# Designing a minibinder against agmatinase

This site on agmatinase poses a mixed chemical problem: strand backbone that needs hydrogen-bond partners lies beside greasy helical surfaces and acidic side chains that are costly to bury. All structures and outcomes here come from computer modelling, with nothing measured.

Target sequence: MAADGPVGLIHIDAHTDTWDEFQGSKFHHGGPFRLACEEGLIDPKRTVQIGIRGAQNTTQGWDYSAASGMRVMFMEEVDALGIEATIAEARRVVGNGPVYLSFDIDSIDPAFAPGTGTPEVGGLTSLQALQLVRGFRGLPLIGADVVEVSPPFDPSGNTALLGATIMYELLCLIAEQVGSEEG

Starting binder: HIRITRITESYDEERNITTIIIDLTRKIRIILMEEIEEDGTINLFVFNSRDGKPPLSPPKHSPEIYDF

This is the structural model for those sequences.
């Protein structure tokens, strides 16, 4: 997978997951990301977290992410910059080396994606989420995920549709990357 | 050009993980995984793998194979 050293990370999430989740419930659904961090497979200096918000994210957790060298983009900053500038900053941080992208569905506002166990209001619209993912076209993605999709919390099916749609976009990015590497 | 040559589908009952391996020309491989947790939470993964080794444990059961 990442045989040649640590990889960059684009982490789209309402929560930092690096400090408050070491003991807890995020291990099984954030497993590859967390294991990679603990084993030195993720380069914190090439890591950007996008969409961080909510009262559950204490200043202490955010300070620890920044202290490890991660770029934390709170949802307020994402809104102030706009999606295009957010994409540009994320690309600057992760550089052109191998990158993994982790998309937690709770990065999307519960008005669009209520089907998660950890909703935080004031998030991305569905269109912003698509724009953001598409903005990473051309990065050397080694993998991606869409996590925390909980259809029982959204009987409408909209969250499941969003999760599937984001995964489709990520698959397209990976497939295009594979085609570029062949040539 | 790149085209799909084989799709393999397998299921790991212990972990409730479905794995789909898409083999392309030139030994290029895309691996998709769906994990469904006990509470119904769904996690989806996609990997670019030239070595054919997924980051998770391989499934224990015989895979379904679809040649193209």
């Amino acid at each position: 997978m990442a045989a040649d050293g640590p990889v960059g990370l684009i982490h789209i999430d309402a929560h930092t997951d690096t400090w408050d989740e070491f003991q807890g419930s995020k291990f099984h659904h954030g497993g590859p990301f967390r294991l990679a961090c603990e084993e030195g497979l993720i380069d914190p200096k090439r890591t950007v977290q996008i969409g961080i918000r909510g009262a559950q994210n204490t200043t202490q957790g955010w300070d620890y992410s920044a202290a490890s060298g991660m770029r934390v983009m709170f949802m307020e900053e994402v809104d102030a910059l706009g999606i295009e500038a957010t994409i540009a900053e994320a690309r600057r941080v992760v550089g052109n080396g191998p990158v993994y992208l982790s998309f937690d569905i709770d990065s999307i506002d519960p008005a669009f994606a209520p089907g998660t166990g950890t909703p935080e209001v004031g998030g991305l619209t569905s269109l912003q989420a698509l724009q953001l993912v598409r903005g990473f076209r051309g990065l050397p993605l080694i993998g991606a995920d869409v996590v925390e999709v909980s259809p029982p919390f959204d009987p409408s099916g909209n969250t499941a549709l969003l999760g599937a749609t984001i995964m489709y976009e990520l698959l397209c990015l990976i497939a295009e990357q594979v085609g570029s590497e062949e040539g | 050009h790149i085209r799909i040559t084989r799709i393999t589908e397998s299921y790991d009952e212990e972990r409730n993980i479905t794995t789909i391996i898409i083999d392309l020309t030139r030994k290029i491989r895309i691996i998709l995984m769906e994990e469904i947790e006990e509470d119904g939470t769904i996690n989806l993964f996609v990997f670019n793998s030239r070595d054919g080794k997924p980051p998770l444990s391989p499934p224990k059961h015989s895979p379904e194979i679809y040649d193209f």

At the outset, the binder's fourth strand pairs its backbone with the target's through binder residues Ile42, Leu44, Val46 and Asn48. Each variant makes swaps in the template, the best design so far.

## I2V + E37F + F47Y

Problem: What follows from shortening a loop residue, putting a ring in the third strand and adding a hydroxyl in the fourth?

Solution: The variant ranks about level, so the template stays. Val2 only grazes the target's Glu182, where isoleucine packed, while Phe37 settles against target His29. Tyr47 still meets target Tyr100, and the binder shifts position without a net predicted benefit.

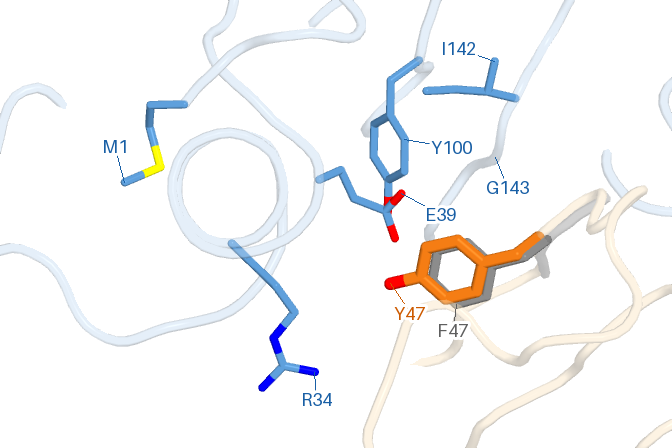
F47Y near target Tyr100 and Ile142, with the old side chain gray, the new one orange and target residues blue. Throughout, dashed lines are the polar contacts of just the one model drawn; some don't hold up in repeat predictions, and the text doesn't count them.

## I2V + P59S

Problem: How does the same shortening fare alongside a serine in place of a loop proline?

Solution: This pair comes out ahead in the prediction and becomes the template. Pro59 had no stable partner, whereas Ser59 hydrogen-bonds to the target's Asp145. Binder positions 2 and 26 both stop packing against target Glu182. A hydroxyl suits a carboxylate and may explain the gain, though neither swap is tested alone.

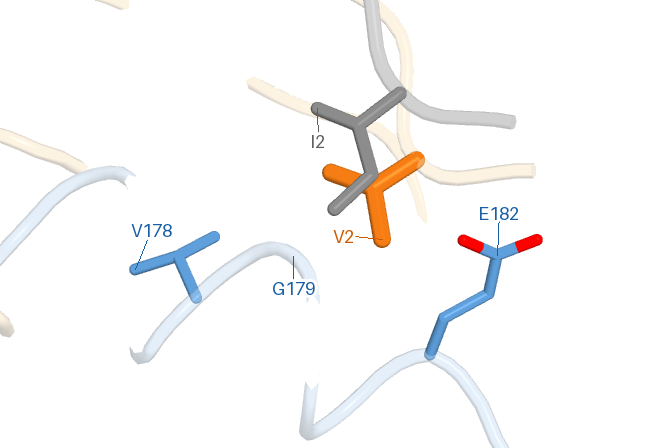
I2V beside target Val178, Gly179 and Glu182.

## L24I + F45S + S49H

Problem: What happens when a second-strand leucine becomes its isomer, while the fourth strand loses one ring and gains another?

Solution: The variant ranks worse and is dropped. Binder positions 24 and 49 still only brush the target's Val178 and Met1, respectively. Ser45 lies against target Asp145 as phenylalanine did, but offers much less surface, a possible cause of the loss.

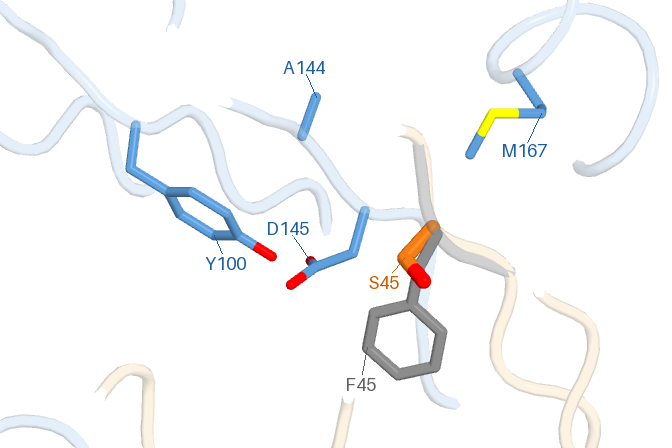
F45S among target Tyr100, Ala144, Asp145 and Met167.

## L56V

Problem: Does a shorter branched side chain in the binder's fifth strand matter?

Solution: The swap is predicted to be harmless, and the template is unchanged. Leu56 skims the target's Leu41, whereas Val56 rests on target Ile142. One hydrophobic neighbor seems to serve about as well as the other.

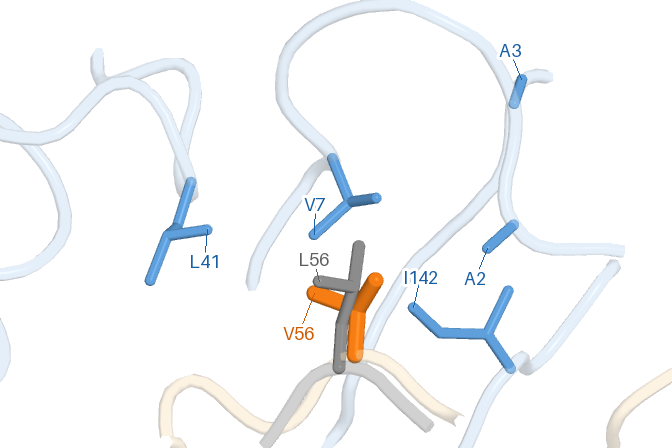
L56V near target Val7, Leu41 and Ile142.

## F45M + F47Y

Problem: What if the fourth strand's phenylalanines become a flexible methionine and a more polar tyrosine?

Solution: The predicted loss is large, and neither swap is kept. Binder positions 45 and 47 retain their target partners, Asp145 and Tyr100, but the binder moves and its Arg26 returns to target Glu182. These contacts do not explain the drop. F47Y appeared earlier in a neutral variant, so suspicion leans toward Met45, without proof.

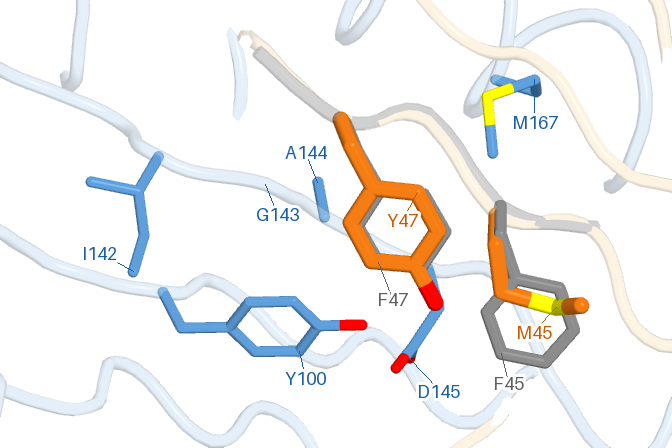
F45M + F47Y with target Tyr100, Asp145 and Met167.

## S62G

Problem: What does removing a loop serine's side chain do?

Solution: The ranking hardly moves, and serine stays. Neither residue holds a lasting contact with the target, which fits the result. Elsewhere, binder Arg26 packs against target Glu182.

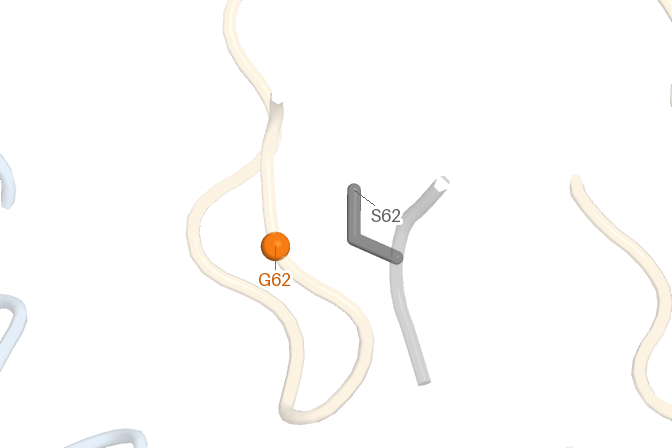
S62G, with no target residue close enough to draw.

## N48L

Problem: How does the paired strand respond when an amide gives way to a hydrocarbon of similar size?

Solution: Leucine is predicted to stabilize the complex and enters the template. It preserves asparagine's backbone hydrogen bond to target Ile142 and its packing against Ile142 and Ile174, and also reaches Val178. This nonpolar patch probably suits leucine because it has no amide to strip of water. Binder Ser59 and Lys60 also gain packing against target Tyr100 and Phe33, respectively.

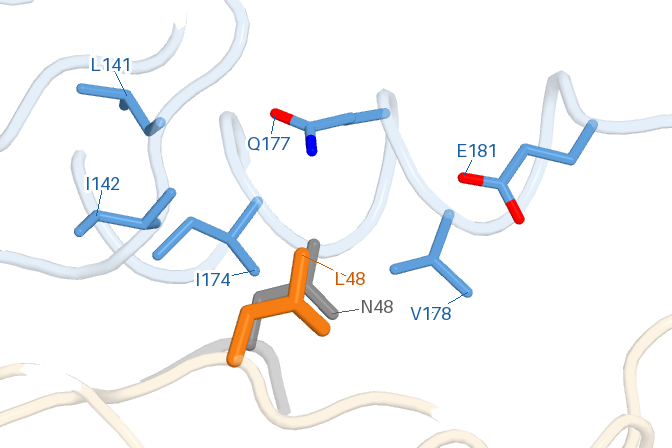
N48L among target Ile142, Ile174 and Val178.

## R26M + L44P

Problem: What comes of replacing a loop arginine with methionine and placing proline in the fourth strand?

Solution: The variant falls far behind in the prediction and is discarded. Leu44 bonded to the backbone of target Val146 and leaned on Met167; Pro44 instead meets target Val149 and Pro151 as the binder shifts. Position 26 moves from target Gly183 to Ala175 and Val178. Proline lacks a backbone NH, so disrupted strand pairing is the likely cause, although Met26 may contribute.

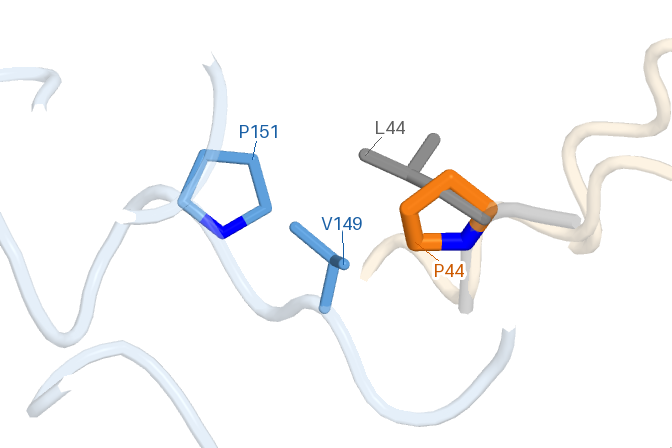
L44P near target Val149 and Pro151, with the old binder laid onto the new pose.

## F47L + S57W

Problem: What is the effect of removing a ring from the fourth strand and adding a larger one to the fifth?

Solution: The prediction is essentially a tie, so the template stands. Leu47 maintains contact with target Tyr100, and Trp57 packs there too, where serine scarcely reached. Binder Leu48 and His61, however, lose their packing against target Ile174 and Glu148, respectively. The changes may cancel.

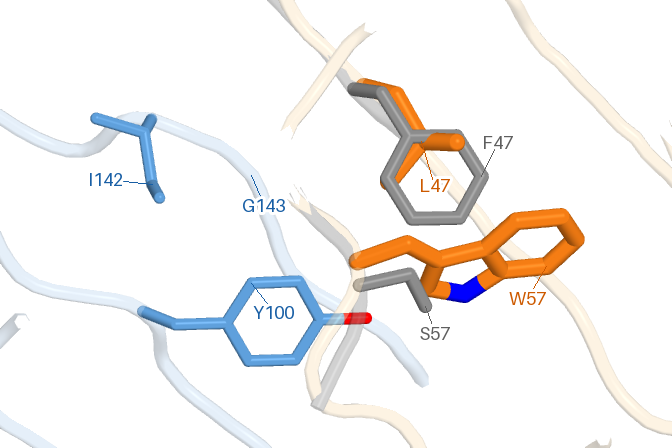
F47L + S57W beside target Tyr100, Ile142 and Gly143.

## V2M + L24W + F45V

Problem: How do larger side chains at binder positions 2 and 24 combine with a smaller one at 45?

Solution: Together they are predicted to be harmful and are left out. Trp24 presses on target Val178, which leucine only grazed, while Met2 loosens valine's contact with that same residue. Val45 remains against target Asp145. Losing Phe45 again accompanies a decline, suggesting that its ring matters.

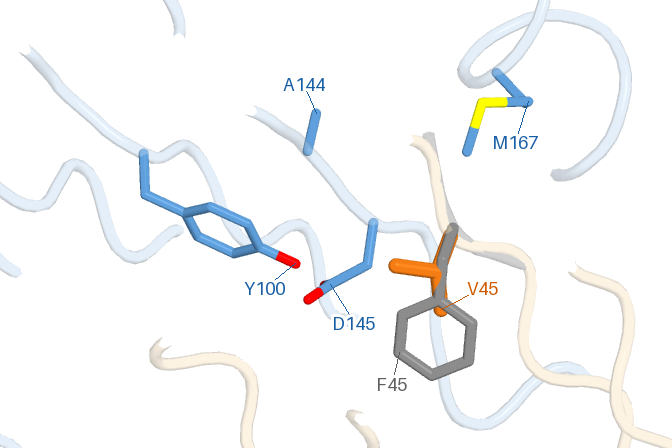
F45V near target Tyr100, Asp145 and Met167.

## I28L + N43L

Problem: What if leucine replaces both a third-strand isoleucine and another asparagine of the paired strand?

Solution: This variant ranks far worse, leaving the template in place. Asn43 packed against target Val147 and hydrogen-bonded to the backbone of Glu148, a bond leucine's side chain cannot make. The binder shifts, position 28 moves from target Val178 to Ala175, and binder Ile42 trades its pairing with Val149 for a bond to Ser150. Asn43 plausibly keeps the strand aligned, though its effect is not isolated.

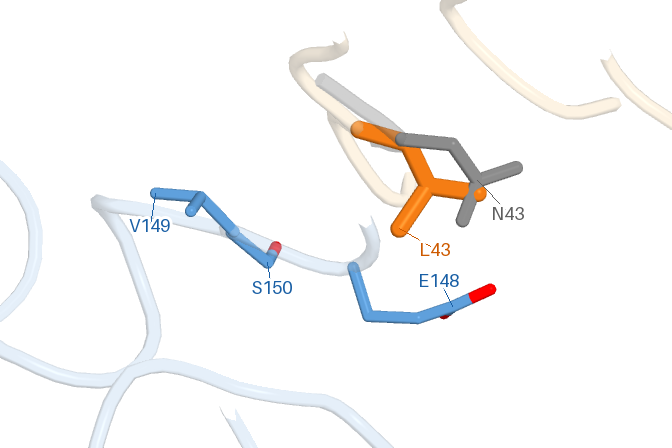
N43L near target Glu148, Val149 and Ser150, with the old binder overlaid on the new pose.

## S62G with Leu48 present

Problem: Does glycine at position 62 behave differently in the current template?

Solution: It is again neutral in the prediction and is not adopted. Position 62 still finds no steady partner. Binder Lys60 loses its salt bridges to target Asp13 and Asp104 and its packing against Phe33, apparently at little cost.

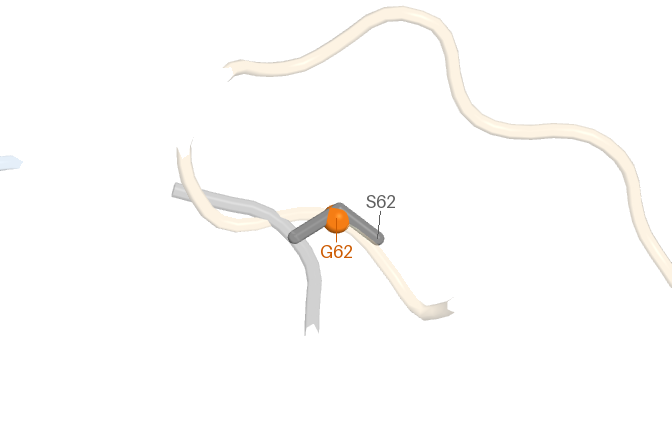
S62G, with no target residue within drawing range.

## P55V + P58L + S62G

Problem: What happens when that glycine joins swaps of two prolines, one in the fifth strand and one in the following loop?

Solution: The trio brings a predicted gain and becomes the template. Leu58 keeps proline's packing against target Ile42 and Tyr100, adds Leu41 and forms a backbone hydrogen bond to Tyr100. Position 55 remains without a stable contact, and Gly62 just brushes target Phe27 and Pro32. Elsewhere, binder Val2 gains a backbone bond to target Glu182, while binder Phe47 stops packing against Tyr100, and Leu48 and Leu56 against Ile142. Leu58 offers the most visible explanation, but the credit belongs to the group.

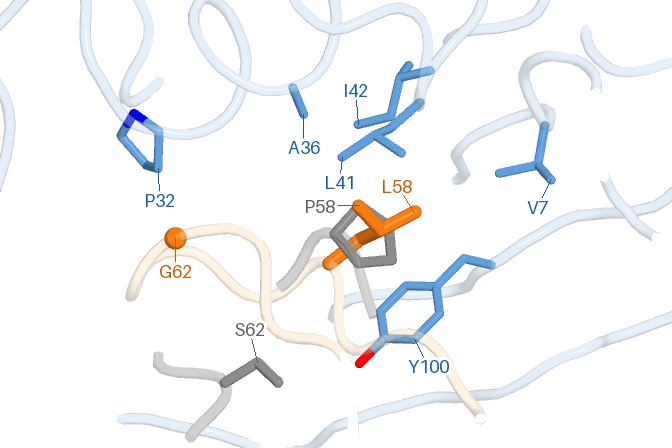
P58L + S62G with target Pro32, Leu41, Ile42 and Tyr100.

## L56I

Problem: Does moving the side-chain branch at binder position 56 make a difference?

Solution: The variant ranks about the same, so leucine remains. Both isomers rest against target Leu41, and binder His61 picks up target Val147. As with valine, the exact shape seems unimportant.

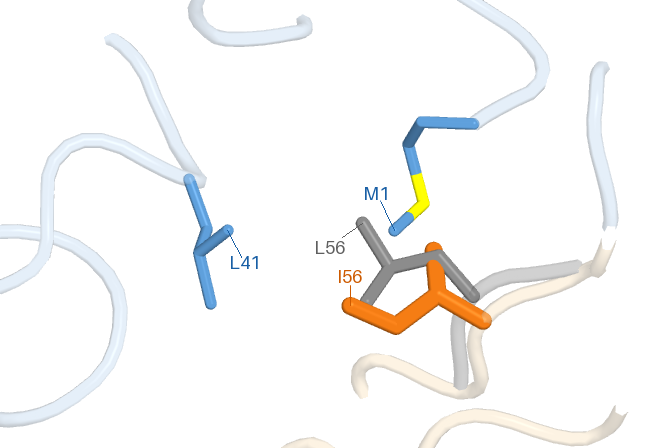
L56I beside target Met1 and Leu41.

## D39W

Problem: How does a bulky tryptophan fare in place of the aspartate in the loop before the fourth strand?

Solution: It is predicted to destabilize the complex greatly and is rejected. Asp39 hardly reached target Pro152, whereas Trp39 packs against target Phe153 and makes a backbone hydrogen bond to Ser150. Farther off, binder Val2 loses target Val178 and Glu182, and binder Ile30 loses Ile174, even as Lys27 and Ile28 gain contacts on that helix. Accommodating the ring may cost more elsewhere than it earns locally.

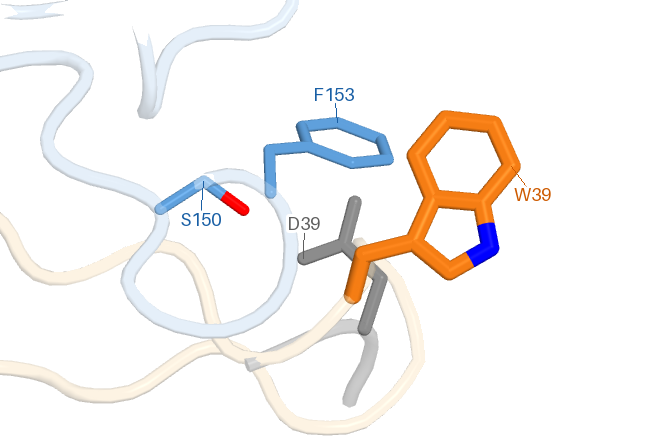
D39W next to target Ser150 and Phe153.

## What this target wants from a binder

The best design carries I2V + N48L + P55V + P58L + P59S + S62G and ranks far better than the start in the prediction.

Final binder: HVRITRITESYDEERNITTIIIDLTRKIRIILMEEIEEDGTINLFVFLSRDGKPVLSLSKHGPEIYDF

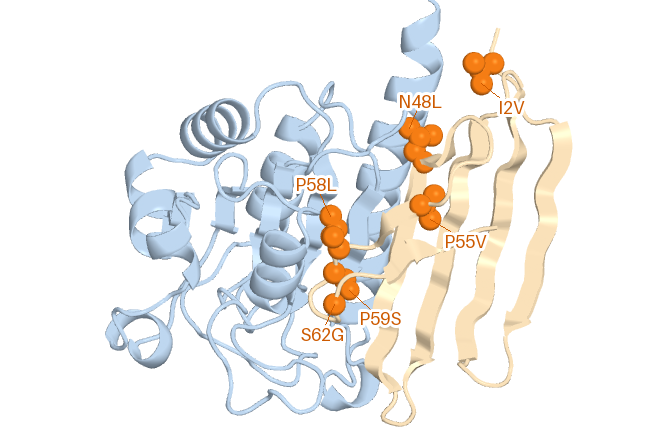
The final complex, with the target pale blue, the binder pale orange and side chains that differ from the start as orange spheres.

The predictions favor an unbroken strand in which binder positions 42, 44, 46 and 48 pair with target Val149, Val146, Ala144 and Ile142. Nonpolar side chains at 44, 46 and 48 cover target Met167, Ile174 and Val178, supported by the binder's third strand. Leucine at 48 has the clearest evidence, because it is predicted to help on its own. Asparagine at 43 and phenylalanine at 45 also appear preferred, though that rests on combined swaps.

In the binder's later loop, the favored pattern is leucine at 58 against target Leu41, Ile42 and Tyr100, with a small polar residue at 59 beside Asp145. Binder Arg50 and Lys60 meet target acids, although neither is varied. Position 56 accepts each branched hydrocarbon tried.

The predictions argue against proline in the paired strand, tryptophan at 39, and combinations that remove the amide at 43 or the ring at 45. They reward added hydrophobic contact only in some places, so each new contact needs weighing against what it displaces.